# Engineering an antibody Fv against a DUF2790 domain-containing protein

The target was a DUF2790 domain-containing protein from Burkholderiales.

Target sequence: MKPIHCLPALLFLASTLAFSGQIKSKDEAIKLAIDAIHKYHLTTLKDECGVADVIEKPSYFEIIVRELHTKNCGGTPETGPRLFNVRVRKHDGQLTSDVYDGTNYKRVDHQLVPAR

Starting Fv, numbered sequentially along each chain: VH: EVQLVESGGGLVQPGGSLRLSCAASGFTFSDSYMNWVRQAPGKGLEWVGEIYNKAKSYTTHYAESVKGRFTISRDDSKNSLYLQMNSLKTEDTAVYYCARDSNYSGSSSSDDYYEAPWGQGTTVTVSS VL: DIVMTQTPLSLSVTPGQPASISCKSSQSFYTLKPGAGINWVLQKPGQSPQRLIYEASNRDSGVPDRFSGSGSGTDFTLKISRVEAEDVGVYYCMQDLYYWTFGQGTKLEIK

The two are predicted to dock like this:
């Protein structure tokens, strides 16, 4: 009898996006941003219809979220309007976004409603 | 059972014409986007072109190597895809496959699922 | 056009040993659905192509679990944990987000 498989699942119930370590790569930053987009429902866009680019800045990574105008998603082909950005602070992984009002960067939070 | 069956291949001289057909069954052909892909002898896979569904006005796109010479069409009442090939060149010699695109407009239903069948291919030989 | 670049172009593998194939795309598209549009296709000798992996990591029905796909951004990998004789053929990575583009193919042979 080896019911060991249940123990790891309990440890992951507190999975928030509170990351306190340094963010060292574009791949790390974009994974955090995508996870936050899903967790906090930052867009109603279908997942296959959104794409993110990453630009490294001195103290944070800038994640630029765009519409992906493929044949499955509609829109004018080969154009991709920007929806919002997510900034991932290198020091500790703190996430901010302009998604809530289109202009100002605010901490990503369950209590805020995206402007869309 | 999901199936695609190509036909219409054969031997043709340079400058000639040929029309390929692809018969579809086992899925909602009229909602699907469809592709033609070819493979020259001993070579890799090369995309030839695509056609969208009625909701997208049957829009077509072509690889630059065939644009202006090849025309993709479909007949949804017959579950059939076509490739009209004109002004054929020796470099058009290949096995031609039709393939269902797993992308389609506005649908995420599990009943119209992600099967992406390829046909068995039909051989076109362009030779003098 | 999105260029898909495979390495190596040829593999010779002893049965039971692992194999790994790399695919790099010319554009960095981190889709919000990880792996969207990234596929692996196998063409066995004398056969038509068949999809093995869709969305970078999902096996199609009937594909053995010794096949696995991974990757994101521009870098994608297909692994075979233990190569068998039936695995011989040419493996293509491809993307279908836009007009389809294929890697050059990786020919897998048994040593």

All structures and binding effects described here were computed, not measured.

## CDR-L1 and the contacts around target Lys71

Design 1 changed heavy-chain Gly106 to Met, light-chain Leu32 to Ile and light-chain Asp96 to Asn. Predicted binding was greatly reduced from the start. Leu32, in CDR-L1, had nestled against target Ile37, Asp47 and Gly50, whereas the other two residues had made little contact. The model could not place the variant reliably, leaving the cause open.

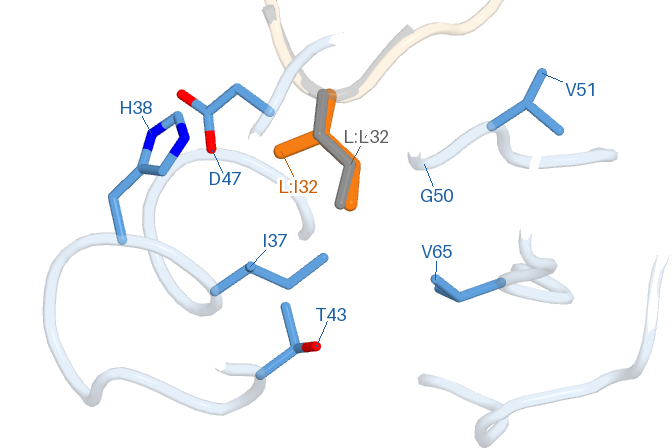
Light-chain Leu32 to Ile near target Ile37, Asp47 and Gly50, with the old side chain gray, the new one orange and target residues blue. Each close-up shows one of several predicted models, with close polar atoms joined by dashes; the text counts only contacts that most of the models share.

Design 2 combined heavy-chain Tyr52 to Ser and Asp101 to Ser with light-chain Tyr30 to Trp. The modelled interaction got weaker. Tyr52 in CDR-H2 and Asp101 in CDR-H3 had both touched target Lys71, the aspartate through a salt bridge, while Tyr30 had lain against target Ile30 and Ala52. The new contacts were uncertain, but small, neutral serines would plausibly leave the lysine less well enclosed.

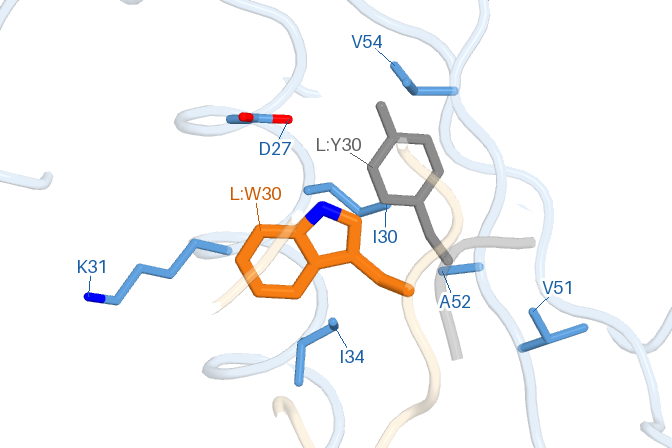
Light-chain Tyr30 to Trp beside target Asp27, Ile30 and Ala52.

## CDR-H2 and CDR-L3

In design 3, heavy-chain Tyr52 to Asp and Gly106 to Trp accompanied light-chain Tyr98 to Met. By the model, it was less likely to bind than the starting Fv. It gave up the aromatic rings that had rested on target Lys71 and, from CDR-L3, target Leu68. No dependable structure showed what replaced them.

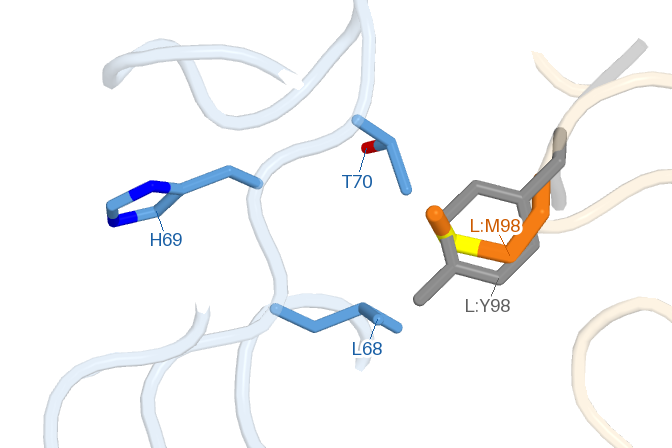
Light-chain Tyr98 to Met near target Leu68, His69 and Thr70.

Design 4 carried heavy-chain Tyr52 to Arg with light-chain Leu97 to Ile and Tyr98 to Phe. Predicted binding was reduced, and the complex was poorly defined. Both light-chain residues had contacted target Leu68. An arginine beside target Lys71 might have repelled it, although that mutation was not tested alone.

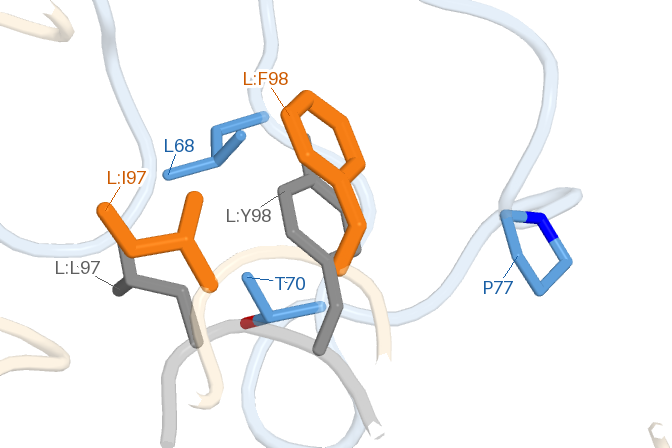
Light-chain Leu97 to Ile and Tyr98 to Phe with target Leu68, Thr70 and Pro77.

## CDR-L1 beside target Asp47

Design 5 paired heavy-chain Asn53 to Ser with light-chain Lys33 to Arg. The result was a weaker modelled interaction. Asn53 had made no lasting contact, and Lys33 had bonded backbone to backbone with target Asp47, as arginine also could. With no reliable new structure, the contacts did not explain the loss.

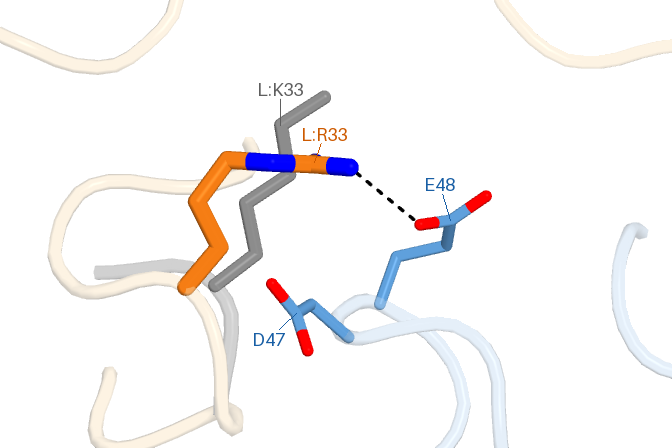
Light-chain Lys33 to Arg beside target Asp47 and Glu48.

Design 6 introduced heavy-chain Tyr52 to Leu and Asn103 to Gly, plus light-chain Leu32 to Ile. Predicted binding was essentially unchanged, so the start remained the running best. Leu52 still lay against target Lys71, suggesting that a nonpolar side chain could stand in for the ring, while Gly103 lost its contact with that lysine. Ile32 kept leucine's packing partners but, of its backbone hydrogen bonds, only the one to target Gly50. Isoleucine alone therefore seemed unlikely to explain design 1.

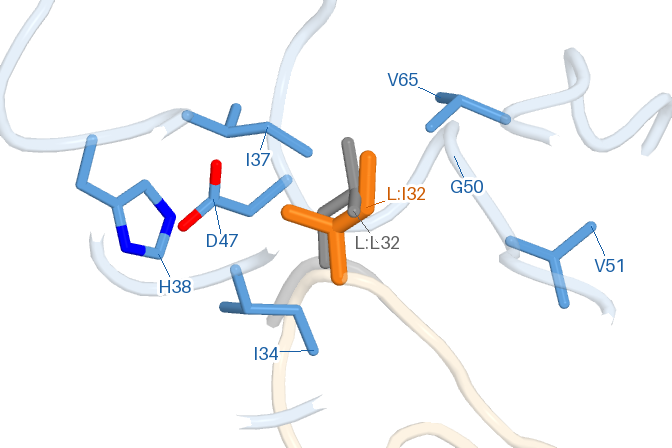
Light-chain Leu32 to Ile among target Ile37, His38, Asp47 and Gly50.

Design 7 changed heavy-chain Asp101 to Tyr and Ser105 to Glu, along with light-chain Leu32 to His. The model judged it less likely to bind and found no convincing arrangement. Ser105 had only grazed target Asn72, so likelier causes were the lost salt bridge to target Lys71 or a polar histidine beside nonpolar target Ile37.

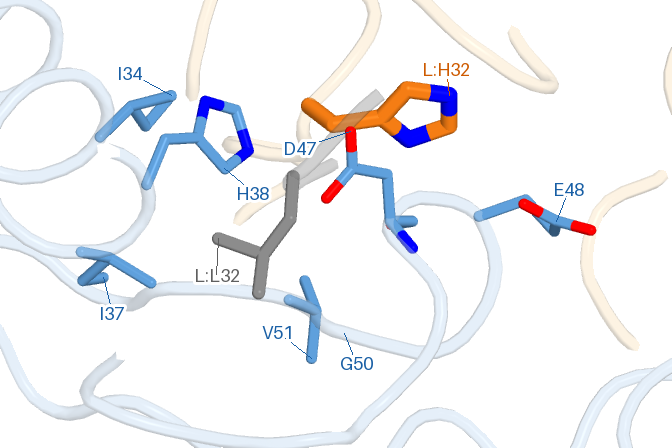
Light-chain Leu32 to His near target Ile37, His38 and Asp47.

Design 8 joined light-chain Leu32 to Phe with Lys33 to Arg. Predicted binding was reduced. The original pair had formed backbone hydrogen bonds with target His38, Asp47 and Gly50. A bulky ring may have disturbed this close fit, but the new geometry was too uncertain to tell.

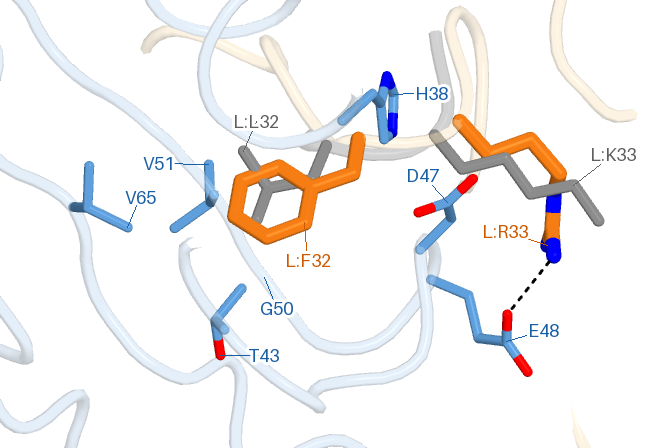
Light-chain Leu32 to Phe and Lys33 to Arg with target His38, Asp47, Glu48 and Gly50.

## CDR-H3 and the light-chain loops

Design 9 combined heavy-chain Tyr104 to His with light-chain Tyr30 to Trp and Lys33 to Arg. The modelled interaction got stronger, and all three mutations entered the running best. Trp30 lost tyrosine's hydrogen bond to target Asp27 but spread its larger ring over the helical residues Asp27, Ile30, Lys31 and Ile34, keeping the backbone bond to target Ala52. Arg33 held on to target Asp47 and added a salt bridge to Glu48. His104 formed a backbone hydrogen bond with target Asn72, which tyrosine had only brushed. Both light-chain mutations had appeared in less favorable designs, so their value probably depended on the accompanying changes.

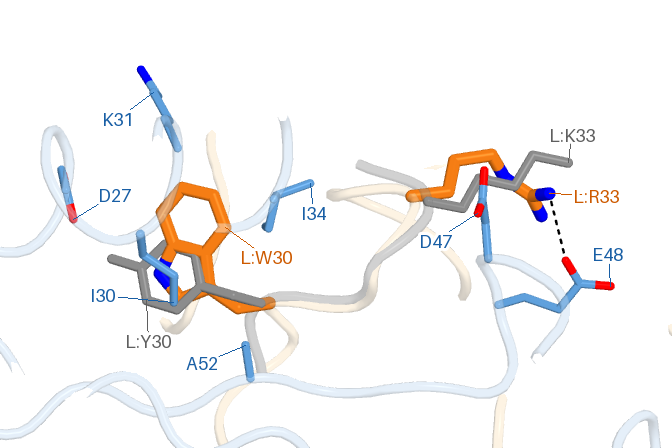
Light-chain Tyr30 to Trp and Lys33 to Arg with target Asp27, Ile30, Lys31, Ile34, Asp47 and Glu48.

Design 10 brought heavy-chain Asn103 to Gln together with light-chain Trp30 to Tyr and Leu97 to Ile. Against the new running best, predicted binding was reduced. Asn103 had hydrogen-bonded to target Asn72, and Leu97 had touched target Thr70. Losing tryptophan's broad coverage of the helix was one possible cause, though no trustworthy structure emerged.

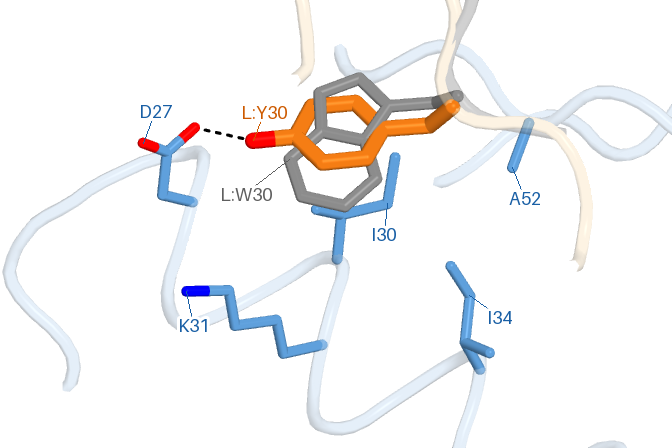
Light-chain Trp30 to Tyr beside target Asp27, Ile30, Lys31 and Ile34.

Design 11 paired heavy-chain Asn103 to Gln with light-chain Gly37 to Tyr. It was far more likely to bind, by the model, and both mutations were carried forward. Where glycine had offered no steady contact, Tyr37 in CDR-L1 pressed against target Glu48, Leu68 and Thr70 and hydrogen-bonded to Thr70 and the Glu48 backbone. Tyrosine suits such a mixed surface because it supplies both a flat ring and a hydroxyl. Gln103 still touched target Lys71 and Asn72 but lacked asparagine's hydrogen bond. Light-chain Ala36, Leu97 and Tyr98 also gained contacts with target Glu48, Leu68 and His69, respectively.

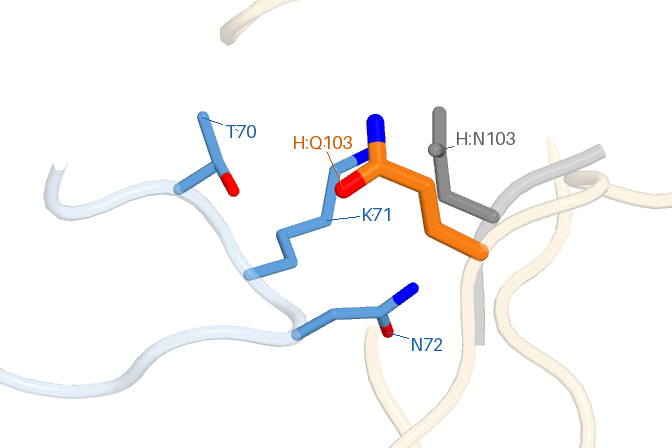
Heavy-chain Asn103 to Gln near target Thr70, Lys71 and Asn72.

## CDR-L3 and CDR-L1

Design 12 changed light-chain Thr31 to Arg and Tyr98 to Val. The modelled interaction became much weaker, with no clear placement. Thr31 had skimmed target Ile34, Val51 and Leu68, among others, where a long, charged arginine might not fit. Valine was probably too short to replace tyrosine across target His69, Thr70 and Glu78.

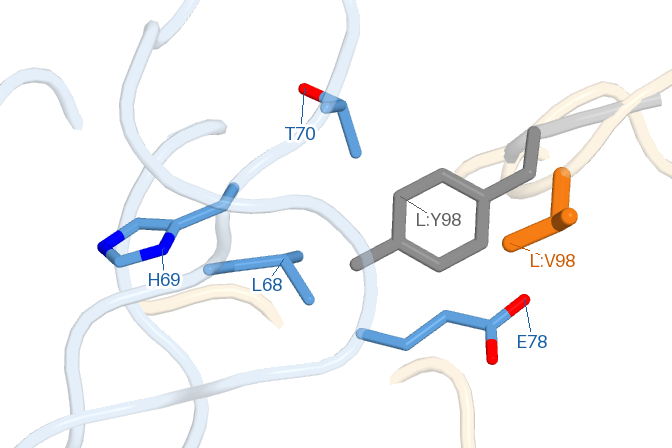
Light-chain Tyr98 to Val, overlaid on the earlier design's pose, near target His69, Thr70 and Glu78.

Design 13 carried heavy-chain Gln103 to Asn with light-chain Leu97 to Ile and Tyr98 to Phe. Predicted binding stayed about the same, and the running best was retained. Asn103 regained its hydrogen bond to target Asn72, while Ile97 scarcely reached target Thr70. Phe98 lost target His69 and Glu78, kept Thr70 and added a backbone hydrogen bond with Lys71. Tolerance of the reversal at 103 pointed to light-chain Tyr37 as the main gain in design 11, without isolating it.

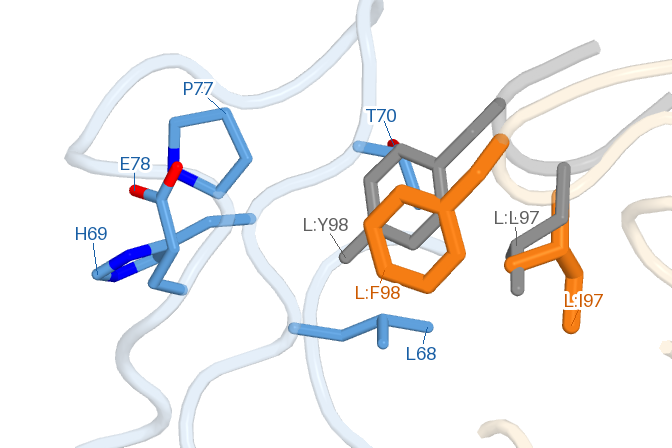
Light-chain Leu97 to Ile and Tyr98 to Phe with target Leu68, His69, Thr70 and Glu78.

Design 14 introduced light-chain Trp30 to Met and Pro34 to Val. The model rated it less likely to bind. Met30 retained target Ile30, Ile34 and the Ala52 backbone bond but lost Asp27 and Lys31, and Val34 lost proline's faint contact with target Ile34. Light-chain Arg33 gained packing against target Glu48, but reduced helix coverage or a looser loop may have outweighed this.

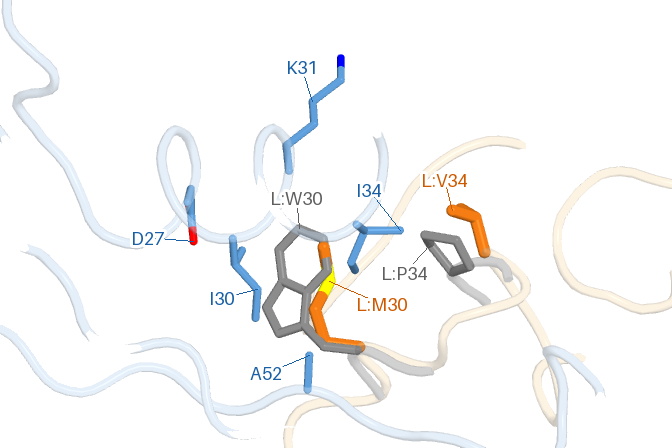
Light-chain Trp30 to Met and Pro34 to Val near target Asp27, Ile30, Lys31 and Ile34.

## The whole interface

Design 11 was the best overall, carrying heavy-chain Gln103 and His104 and light-chain Trp30, Arg33 and Tyr37. Its predicted binding was greatly improved over the start, and its interface was modelled with moderate confidence.

Final Fv: VH: EVQLVESGGGLVQPGGSLRLSCAASGFTFSDSYMNWVRQAPGKGLEWVGEIYNKAKSYTTHYAESVKGRFTISRDDSKNSLYLQMNSLKTEDTAVYYCARDSQHSGSSSSDDYYEAPWGQGTTVTVSS VL: DIVMTQTPLSLSVTPGQPASISCKSSQSFWTLRPGAYINWVLQKPGQSPQRLIYEASNRDSGVPDRFSGSGSGTDFTLKISRVEAEDVGVYYCMQDLYYWTFGQGTKLEIK

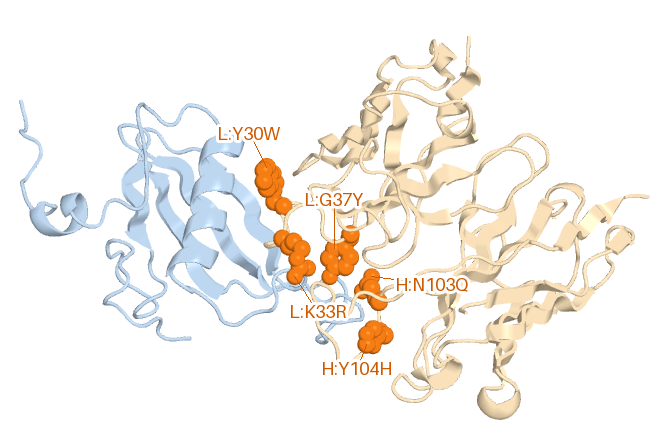
The final complex, with the target pale blue, the binder pale orange and side chains that differ from the start as orange spheres.

On the light chain, the predictions favored a broad aromatic at 30 against the target helix, an aliphatic residue at 32 beside target Ile37, arginine at 33 near target Glu48, and tyrosine at 37 spanning target Glu48 and Thr70. Leucine or isoleucine at 97 and an aromatic at 98 completed that side. On the heavy chain, they favored enclosing target Lys71 with acidic Glu50 and Asp101, Tyr33, and tyrosine or leucine at 52, while an amide at 103 and His104 met target Asn72.

Because mutations came in groups, the warnings were tentative. The predictions disfavored designs that removed heavy-chain Asp101 or put a small or charged residue at heavy-chain 52, and those whose light chain had methionine at 30, arginine at 31, a ring at 32 or no ring at 98.